# A nanobody interface on a regulator of ribonuclease activity B domain

A surface that mixes nonpolar side chains with charges of both signs poses a double problem: a binder must cover the greasy part without stranding the charges around it. Such a site was examined on a gammaproteobacterial protein containing a regulator of ribonuclease activity B domain. All structures here were modeled, and every effect on binding is a prediction rather than a measurement.

Target: MDFPKTDDGEILREMHQAGINLSATHNIDFFINFGKKKDAEKMQAEVESNGTEGRFALDENETHDGWVLCCTIAMIPRHDDIIEVERAFDKVAATHQGESDGWGMLQPEG

Starting nanobody: QVQLQQSGGGLVQAGGSLRLSCAASGRTQNAAEMGWFRQAPGKEREFVGGINMRLNLPTYADSVRGRFTISRDDAKATVYLQMNSLKPEDTAVYYCATGGSDLWDMGSPRNSIWGQGTQVTVSS

Predicted structure:
Amino acid sequence: MDFPKTDDGEILREMHQAGINLSATHNIDFFINFGKKKDAEKMQAEVESNGTEGRFALDENETHDGWVLCCTIAMIPRHDDIIEVERAFDKVAATHQGESDGWGMLQPEG
Amino acid sequence: QVQLQQSGGGLVQAGGSLRLSCAASGRTQNAAEMGWFRQAPGKEREFVGGINMRLNLPTYADSVRGRFTISRDDAKATVYLQMNSLKPEDTAVYYCATGGSDLWDMGSPRNSIWGQGTQVTVSS
Repeated sequence: MDFPKTDDGEILREMHQAGINLSATHNIDFFINFGKKKDAEKMQAEVESNGTEGRFALDENETHDGWVLCCTIAMIPRHDDIIEVERAFDKVAATHQGESDGWGMLQPEG
Repeated sequence: QVQLQQSGGGLVQAGGSLRLSCAASGRTQNAAEMGWFRQAPGKEREFVGGINMRLNLPTYADSVRGRFTISRDDAKATVYLQMNSLKPEDTAVYYCATGGSDLWDMGSPRNSIWGQGTQVTVSS
């Protein structure tokens, strides 16, 4: 199976090599970093009030100063769809002094 | 082919409100985003706001945040721009557009489609 030569493509290749069925729906986490809690809370309130797809949770980043807003979406993790979601969240995050910072899966053996 | 039909423009006093509509006719397959842009005389076209259709996630330019709201009626294949607290600086021709996920970055996707434009004039 060939994967795109991007950072996202490398993650998909690693998931495939770990035995994850990439044609199935998985809970995919998208991470958005903020320096200030208030900015993350504003983005969370905005996306939840708009009925934006996904489940949002806000946590303090224990390994770096700052805050992480995590959006969990049940989806088939196709490369182009991952990029679309990352770009979309990055656009909104930028208006709240945040930045999208990758994605992953919580339960590699599910 | 998708065509975008705009409506709802006009003349309004500062502080007033208008609602613009952008109705898609035909099939809107593969459209990732729907957006609103405006162009005032002698200025470059600028992004106003848009919505990612997969995520139901709107985004707004700083100049209109808090005053403009994007909504949609999927049964009518229509996206709306509700414009409140209008200022003379909002005077422009407003365009809706549809396309791929990079529409807002001023780079057009390969299949971007634009409405015909509607004039909004805000008097002092």

Numbering is sequential along each chain and follows no antibody scheme. The site comprised two helical stretches, a loop and nearby strand residues. The nanobody initially met it mainly through CDR2, whose L55 and L57 lay against nonpolar side chains while R54 paired with the target's D81 and E84. All replacements were in the nanobody, and each mutant was compared with the parent sequence, the best design up to that point.

## CDR2 and the nonpolar patch

Here E33L, L57I and D105F together lowered predicted binding sharply. No reliable pose was obtained. In the parent, E33 formed a salt bridge with target K91, L57 rested against target V47, T52, A88, F89 and V92, and D105 grazed target R87 and K91. Removing acids near these basic residues may have cost as much as reshaping the leucine.

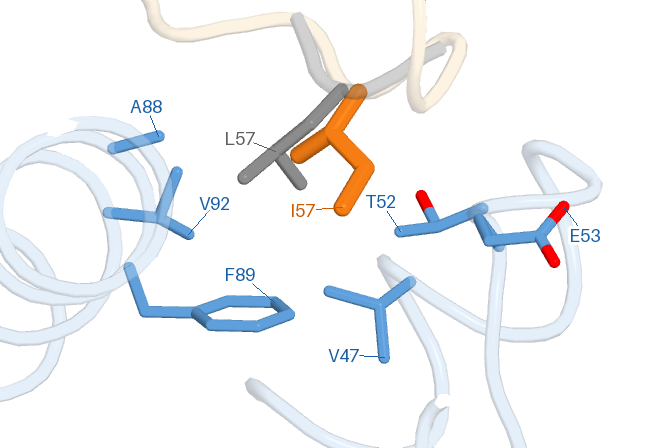
L57I, laid onto the parent's pose near target V47, T52, A88, F89 and V92, with the old side chain gray, the new one orange and target residues blue. These views use one predicted model apiece and draw its polar contacts as dashes; some don't hold up in repeat predictions, and the text doesn't count them.

L57W with S101T and D105E made predicted binding weaker. The tryptophan reached target C71, I73 and V85 and hydrogen-bonded to T52 and the E53 backbone, but left V92. In CDR3, T101 added a hydrogen bond to target R87, and E105 leaned on target K91. However, binder N52 lost its hydrogen bond to target E84, and binder L55 left target F89, suggesting that the large ring displaced its neighbors.

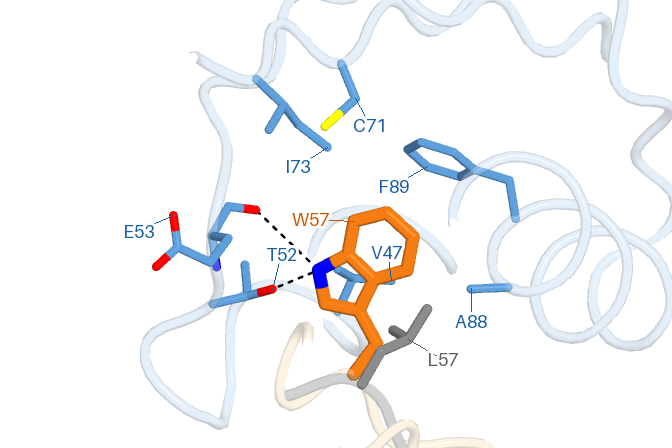
L57W among target V47, T52, E53, C71, I73, A88 and F89.

The modeled grip of the L55M, D105F mutant loosened greatly. L55 had touched target V85 and F89 and made a backbone hydrogen bond with E53. The mutant could not be placed with confidence, so the flexible methionine and the loss of the CDR3 acid both remained possible causes.

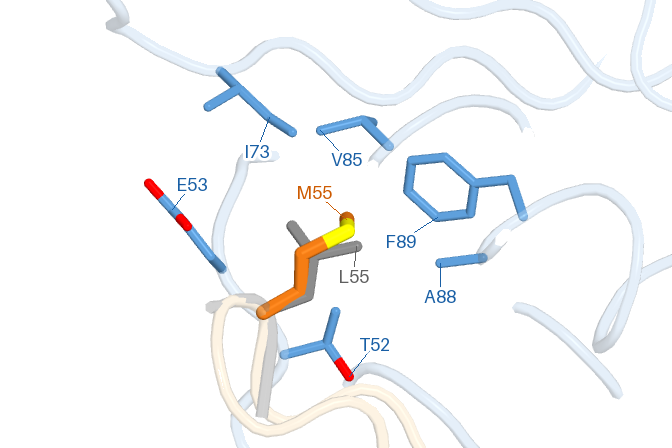
L55M near target T52, E53, I73, V85, A88 and F89.

## Around the target's E84

Here A32K and N52Y raised predicted binding. In CDR1, alanine had only brushed target E84, whereas lysine lay along it and formed a salt bridge. In CDR2, tyrosine kept the asparagine's hydrogen bond to E84 and its contact with A88, while also resting against E84. Charge pairing and fuller coverage plausibly both helped, and this mutant became the parent sequence.

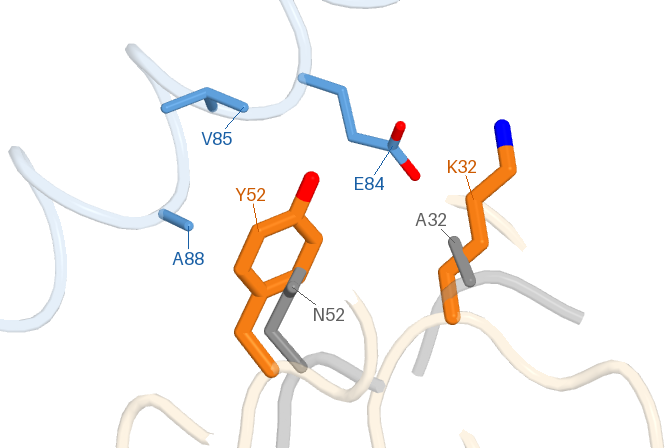
N52Y and A32K beside target E84, V85 and A88.

K32R, P58I and S101K made predicted binding stronger. Arginine preserved the salt bridge to target E84. I58 retained the proline's contact with target N50 but not V47, and K101 had no stable partner where serine had skimmed target R87. Other contacts disappeared, including the salt bridge from binder R54 to target E84, so the contacts did not explain the gain. All three replacements were carried forward.

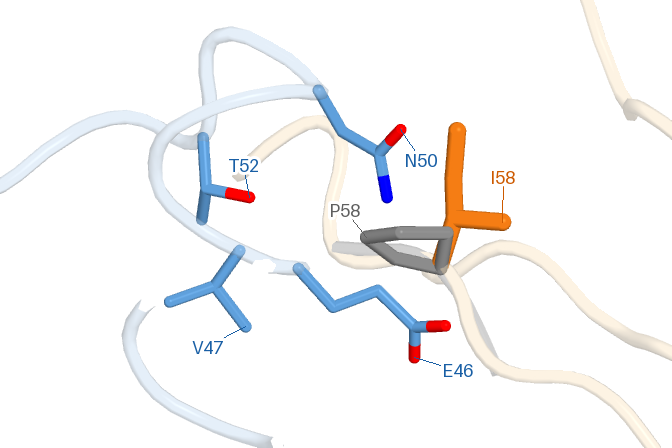
P58I near target E46, V47, N50 and T52.

## Along the length of CDR2

The modeled grip of the N56S, L103F, D105N mutant loosened. Serine kept the backbone hydrogen bond to target T52 but lost the asparagine's bond to the N50 backbone, probably for lack of reach. In CDR3, L103 had lain against target A88 and K91, whereas F103 only grazed K91, and N105 lost the aspartate's light contact there. Binder K101 also came near the like-charged target R87.

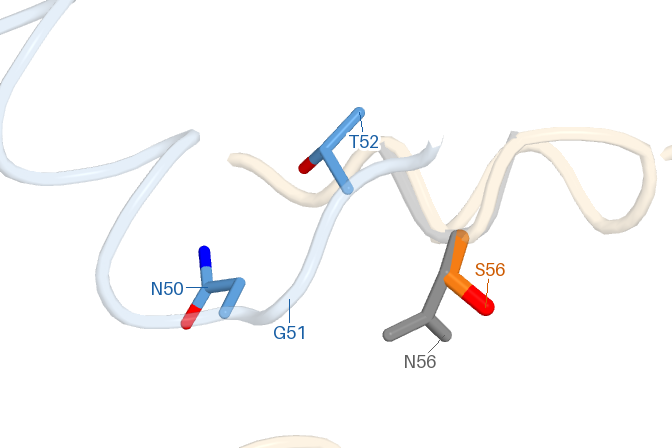
N56S beside target N50, G51 and T52.

Here L55R, N56Q and L57Y lowered predicted binding steeply. No dependable pose remained. The parent's leucines had covered the target's nonpolar patch, while N56 bonded to the loop at N50 and T52. A charge and a bulkier polar ring probably suited this patch poorly, although the lengthened amide may also have contributed.

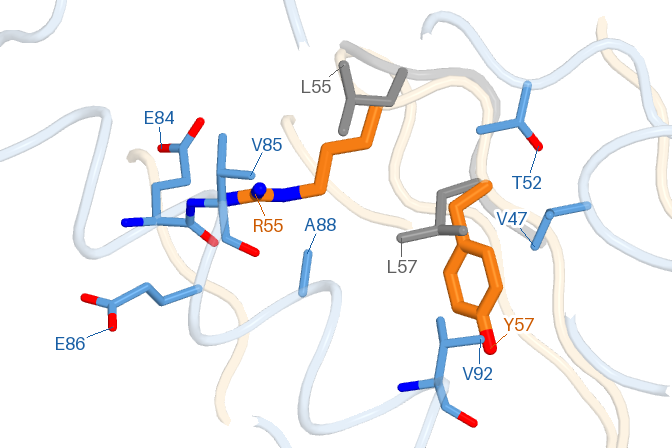
L57Y and L55R, laid onto the parent's pose near target V47, T52, E84, V85, A88 and V92.

R54K with D105N made predicted binding weaker. Lysine preserved the salt bridge to target D81, but N105 again lost touch with target K91, and binder R32 no longer lay closely along target E84. New contacts from binder L55 to target V85 and binder T59 to target E46 did not compensate. Either the broader arginine head group or the negative charge at 105 may have mattered.

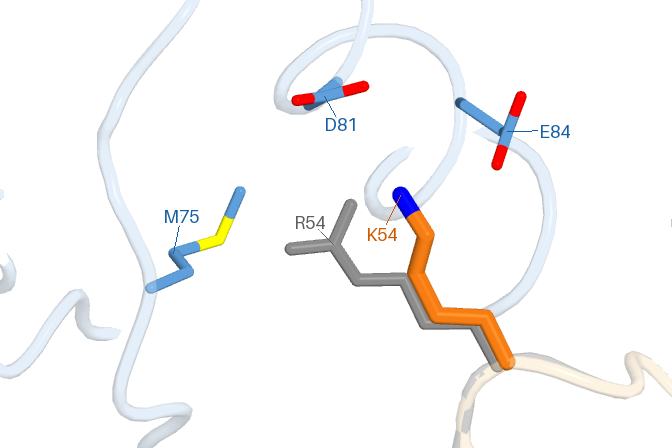
R54K near target M75, D81 and E84.

The modeled grip of the Y52K, L57I, M106E mutant loosened drastically. Its pose was too uncertain to assign contacts. Y52 had hydrogen-bonded to target E84 and covered V85 and A88, L57 had occupied the nonpolar patch, and M106 had no lasting partner. Lysine may have been a poor substitute for the ring, but L57I was also suspect, having appeared in an earlier mutant that fared similarly.

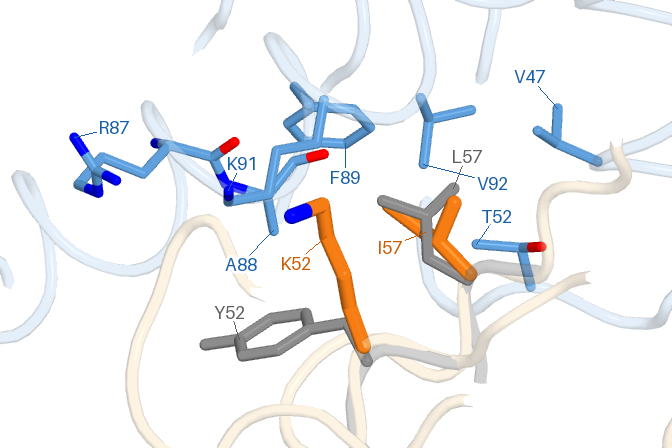
L57I and Y52K, laid onto the parent's pose near target V47, T52, R87, A88, F89, K91 and V92.

Here L55I, L57V and D102R lowered predicted binding substantially. I55 kept the backbone bond to target E53 and exchanged I73 for V85. The shorter V57 no longer reached target V47 or V92, probably leaving the patch underfilled, and position 102 stayed off the target. Binder Y52 and R54 also lost their polar links to target E84 and D81, and binder E33 approached the like-charged E84.

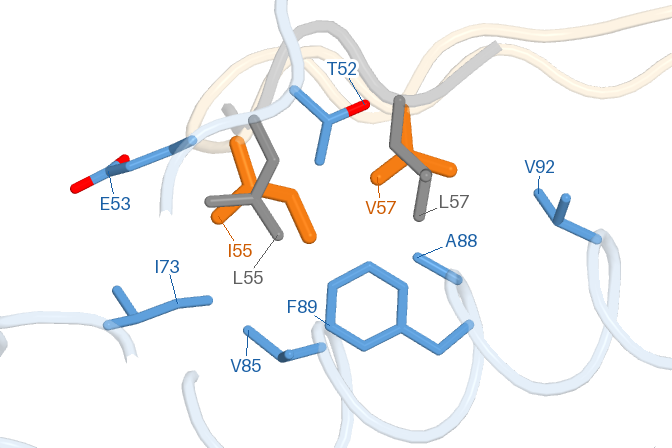
L55I and L57V among target T52, E53, I73, V85, A88, F89 and V92.

## CDR3 and the target's K91

M34V, L55I and G107F made predicted binding stronger. Position 34 stayed clear of the target, and I55 again traded target I73 for V85, this time with L57 intact. F107 lay against target K91 and T95, which glycine had not reached; an aromatic face can cover the hydrocarbon stem of a lysine. Binder Y52 shifted from target E84 and V85 to V92, and binder N56 added a bond to the target's G51 backbone. The ring was a plausible contributor, though not tested alone. This mutant became the parent sequence, with binder D105 now salt-bridged to target K91.

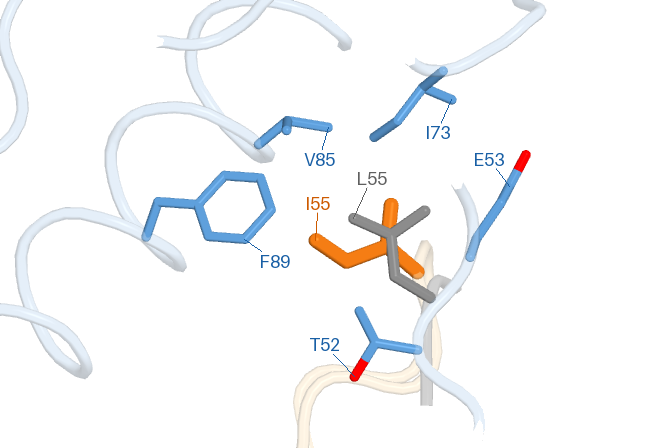
L55I near target T52, E53, I73, V85 and F89.

The modeled grip of the W104T, D105S, F107E mutant loosened markedly. None of the new residues held a contact. Gone were the light touch of W104 on target R87, the salt bridge from D105 to target K91, and the ring over K91 and T95. An acid at 107 evidently did not substitute for the one at 105.

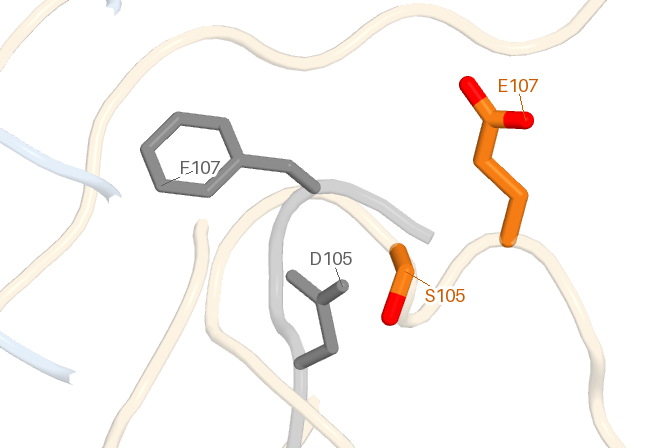
F107E and D105S, with the parent laid onto the new pose and no target residue close enough to draw.

## The nonpolar patch and its rim

Here R32L and L57D lowered predicted binding severely. No credible pose emerged. The replacements removed the charge that paired with target E84 and put a carboxylate where leucine had met target V47, A88, F89 and V92. Stripping water from an acid in such surroundings would be expected to be costly.

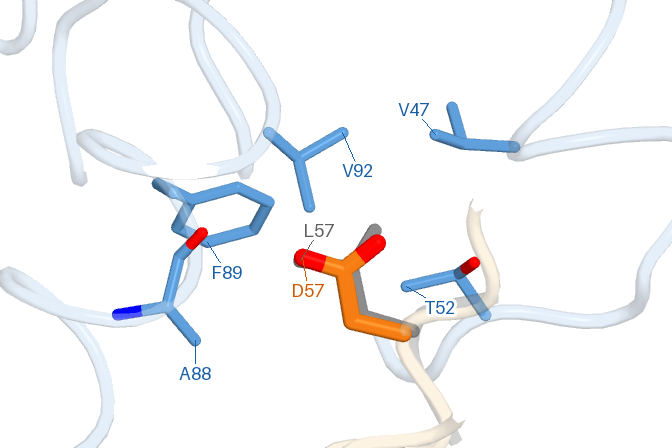
L57D, laid onto the parent's pose near target V47, T52, A88, F89 and V92.

R32Y with T59R made predicted binding much weaker. Tyrosine touched target E84 but could not form the salt bridge. R59 kept the threonine's contact with target V92 and added a salt bridge to E46 and a hydrogen bond to T95. Meanwhile, binder Y52, R54 and N56 lost contacts with target V92, E84 and T52, respectively. New polar links at the rim apparently did not repay these losses.

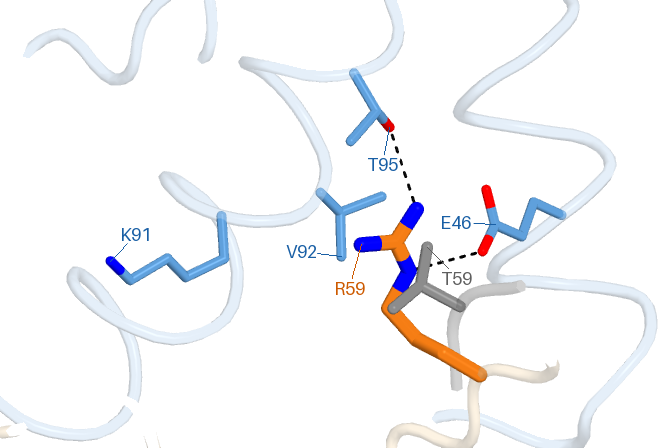
T59R near target E46, K91, V92 and T95.

The modeled grip of the I55Y, D105Y mutant loosened greatly. The complex had no well-defined arrangement. Tyrosine may have been too large where I55 fitted against target E53, V85 and F89, and Y105 lacked the charge to pair with target K91.

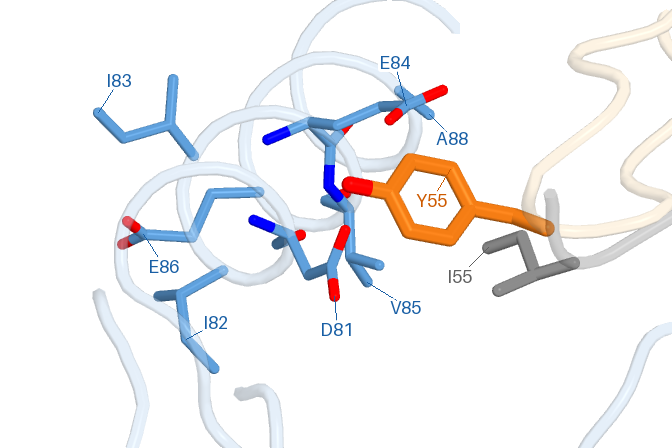
I55Y, laid onto the parent's pose near target D81, I82, E84, V85 and A88.

Here I58L and F107L lowered predicted binding sharply. Position 58 still touched target N50, but L107 only brushed target K91 and T95. The visible change pointed to loss of the broad aromatic face, although altered branching at 58 could also have affected CDR2.

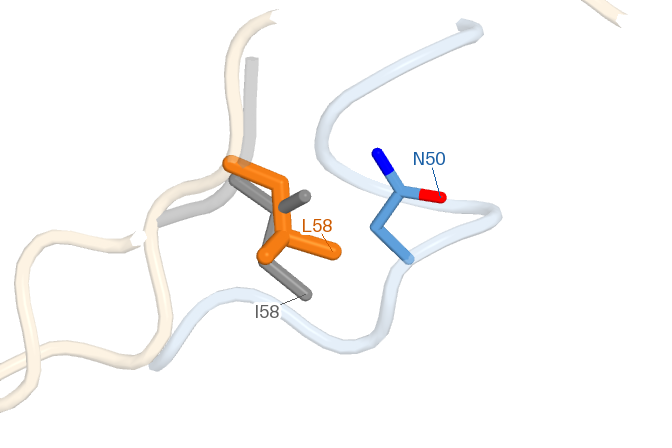
I58L beside target N50.

I58L, D105L and F107L made predicted binding far weaker. Unlike the preceding mutant, this one had no trustworthy pose. The only difference between them was D105L, consistent with the salt bridge to target K91 helping to position the nanobody.

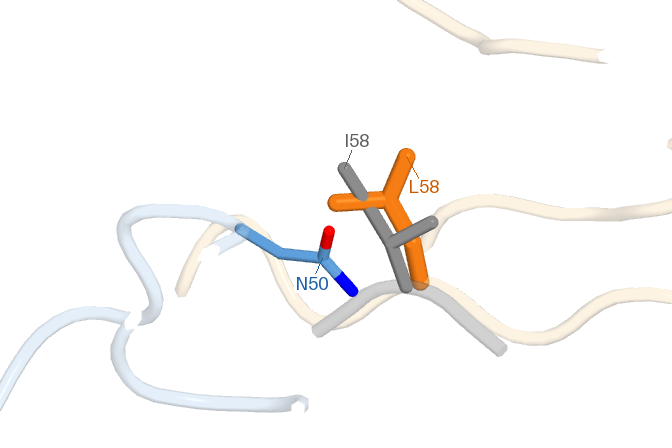
I58L next to target N50.

The modeled grip of the R32V, L57W mutant loosened drastically. Its placement was unresolved. Valine could not form the salt bridge to target E84, and tryptophan may have crowded the site that leucine filled. Since the earlier L57W mutant had kept a pose, the ring alone was not clearly responsible.

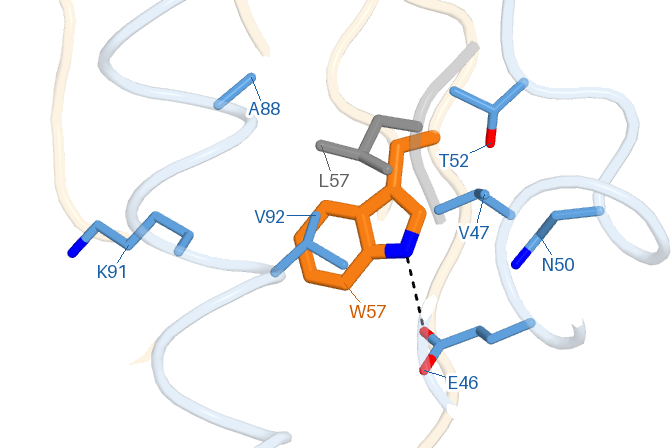
L57W near target E46, V47, N50, T52, A88, K91 and V92.

## What the target asks of a binder

The best design carried A32R, M34V, N52Y, L55I, P58I, S101K and G107F. Its interface was modeled with confidence, and its predicted binding was far stronger than that of the starting nanobody.

Best design: QVQLQQSGGGLVQAGGSLRLSCAASGRTQNAREVGWFRQAPGKEREFVGGIYMRINLITYADSVRGRFTISRDDAKATVYLQMNSLKPEDTAVYYCATGGKDLWDMFSPRNSIWGQGTQVTVSS

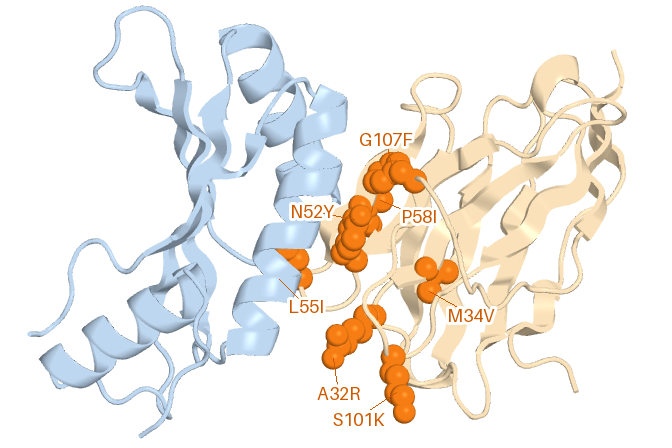
The final complex, with the target pale blue, the binder pale orange and side chains that differ from the start as orange spheres.

The predictions favored an aliphatic center in CDR2: leucine at 57 against target V47, T52, A88, F89 and V92, and isoleucine or leucine at 55 against F89. Beside these, they favored tyrosine at 52 over target A88 and asparagine at 56 to bond with the target loop's backbone.

At the rim, they favored complementary charges: arginine or lysine at 32 for target E84, arginine at 54 for D81, and aspartate at 105 for K91. Framework R65, never varied, paired with target E46. Phenylalanine was preferred at 107, covering target K91 and T95.

Because replacements were always combined, these assignments remained inferences. The predictions argued against charged or aromatic side chains at 55 and 57, shortening or rebranching L57, neutralizing R32 or D105, and giving up the ring at 107.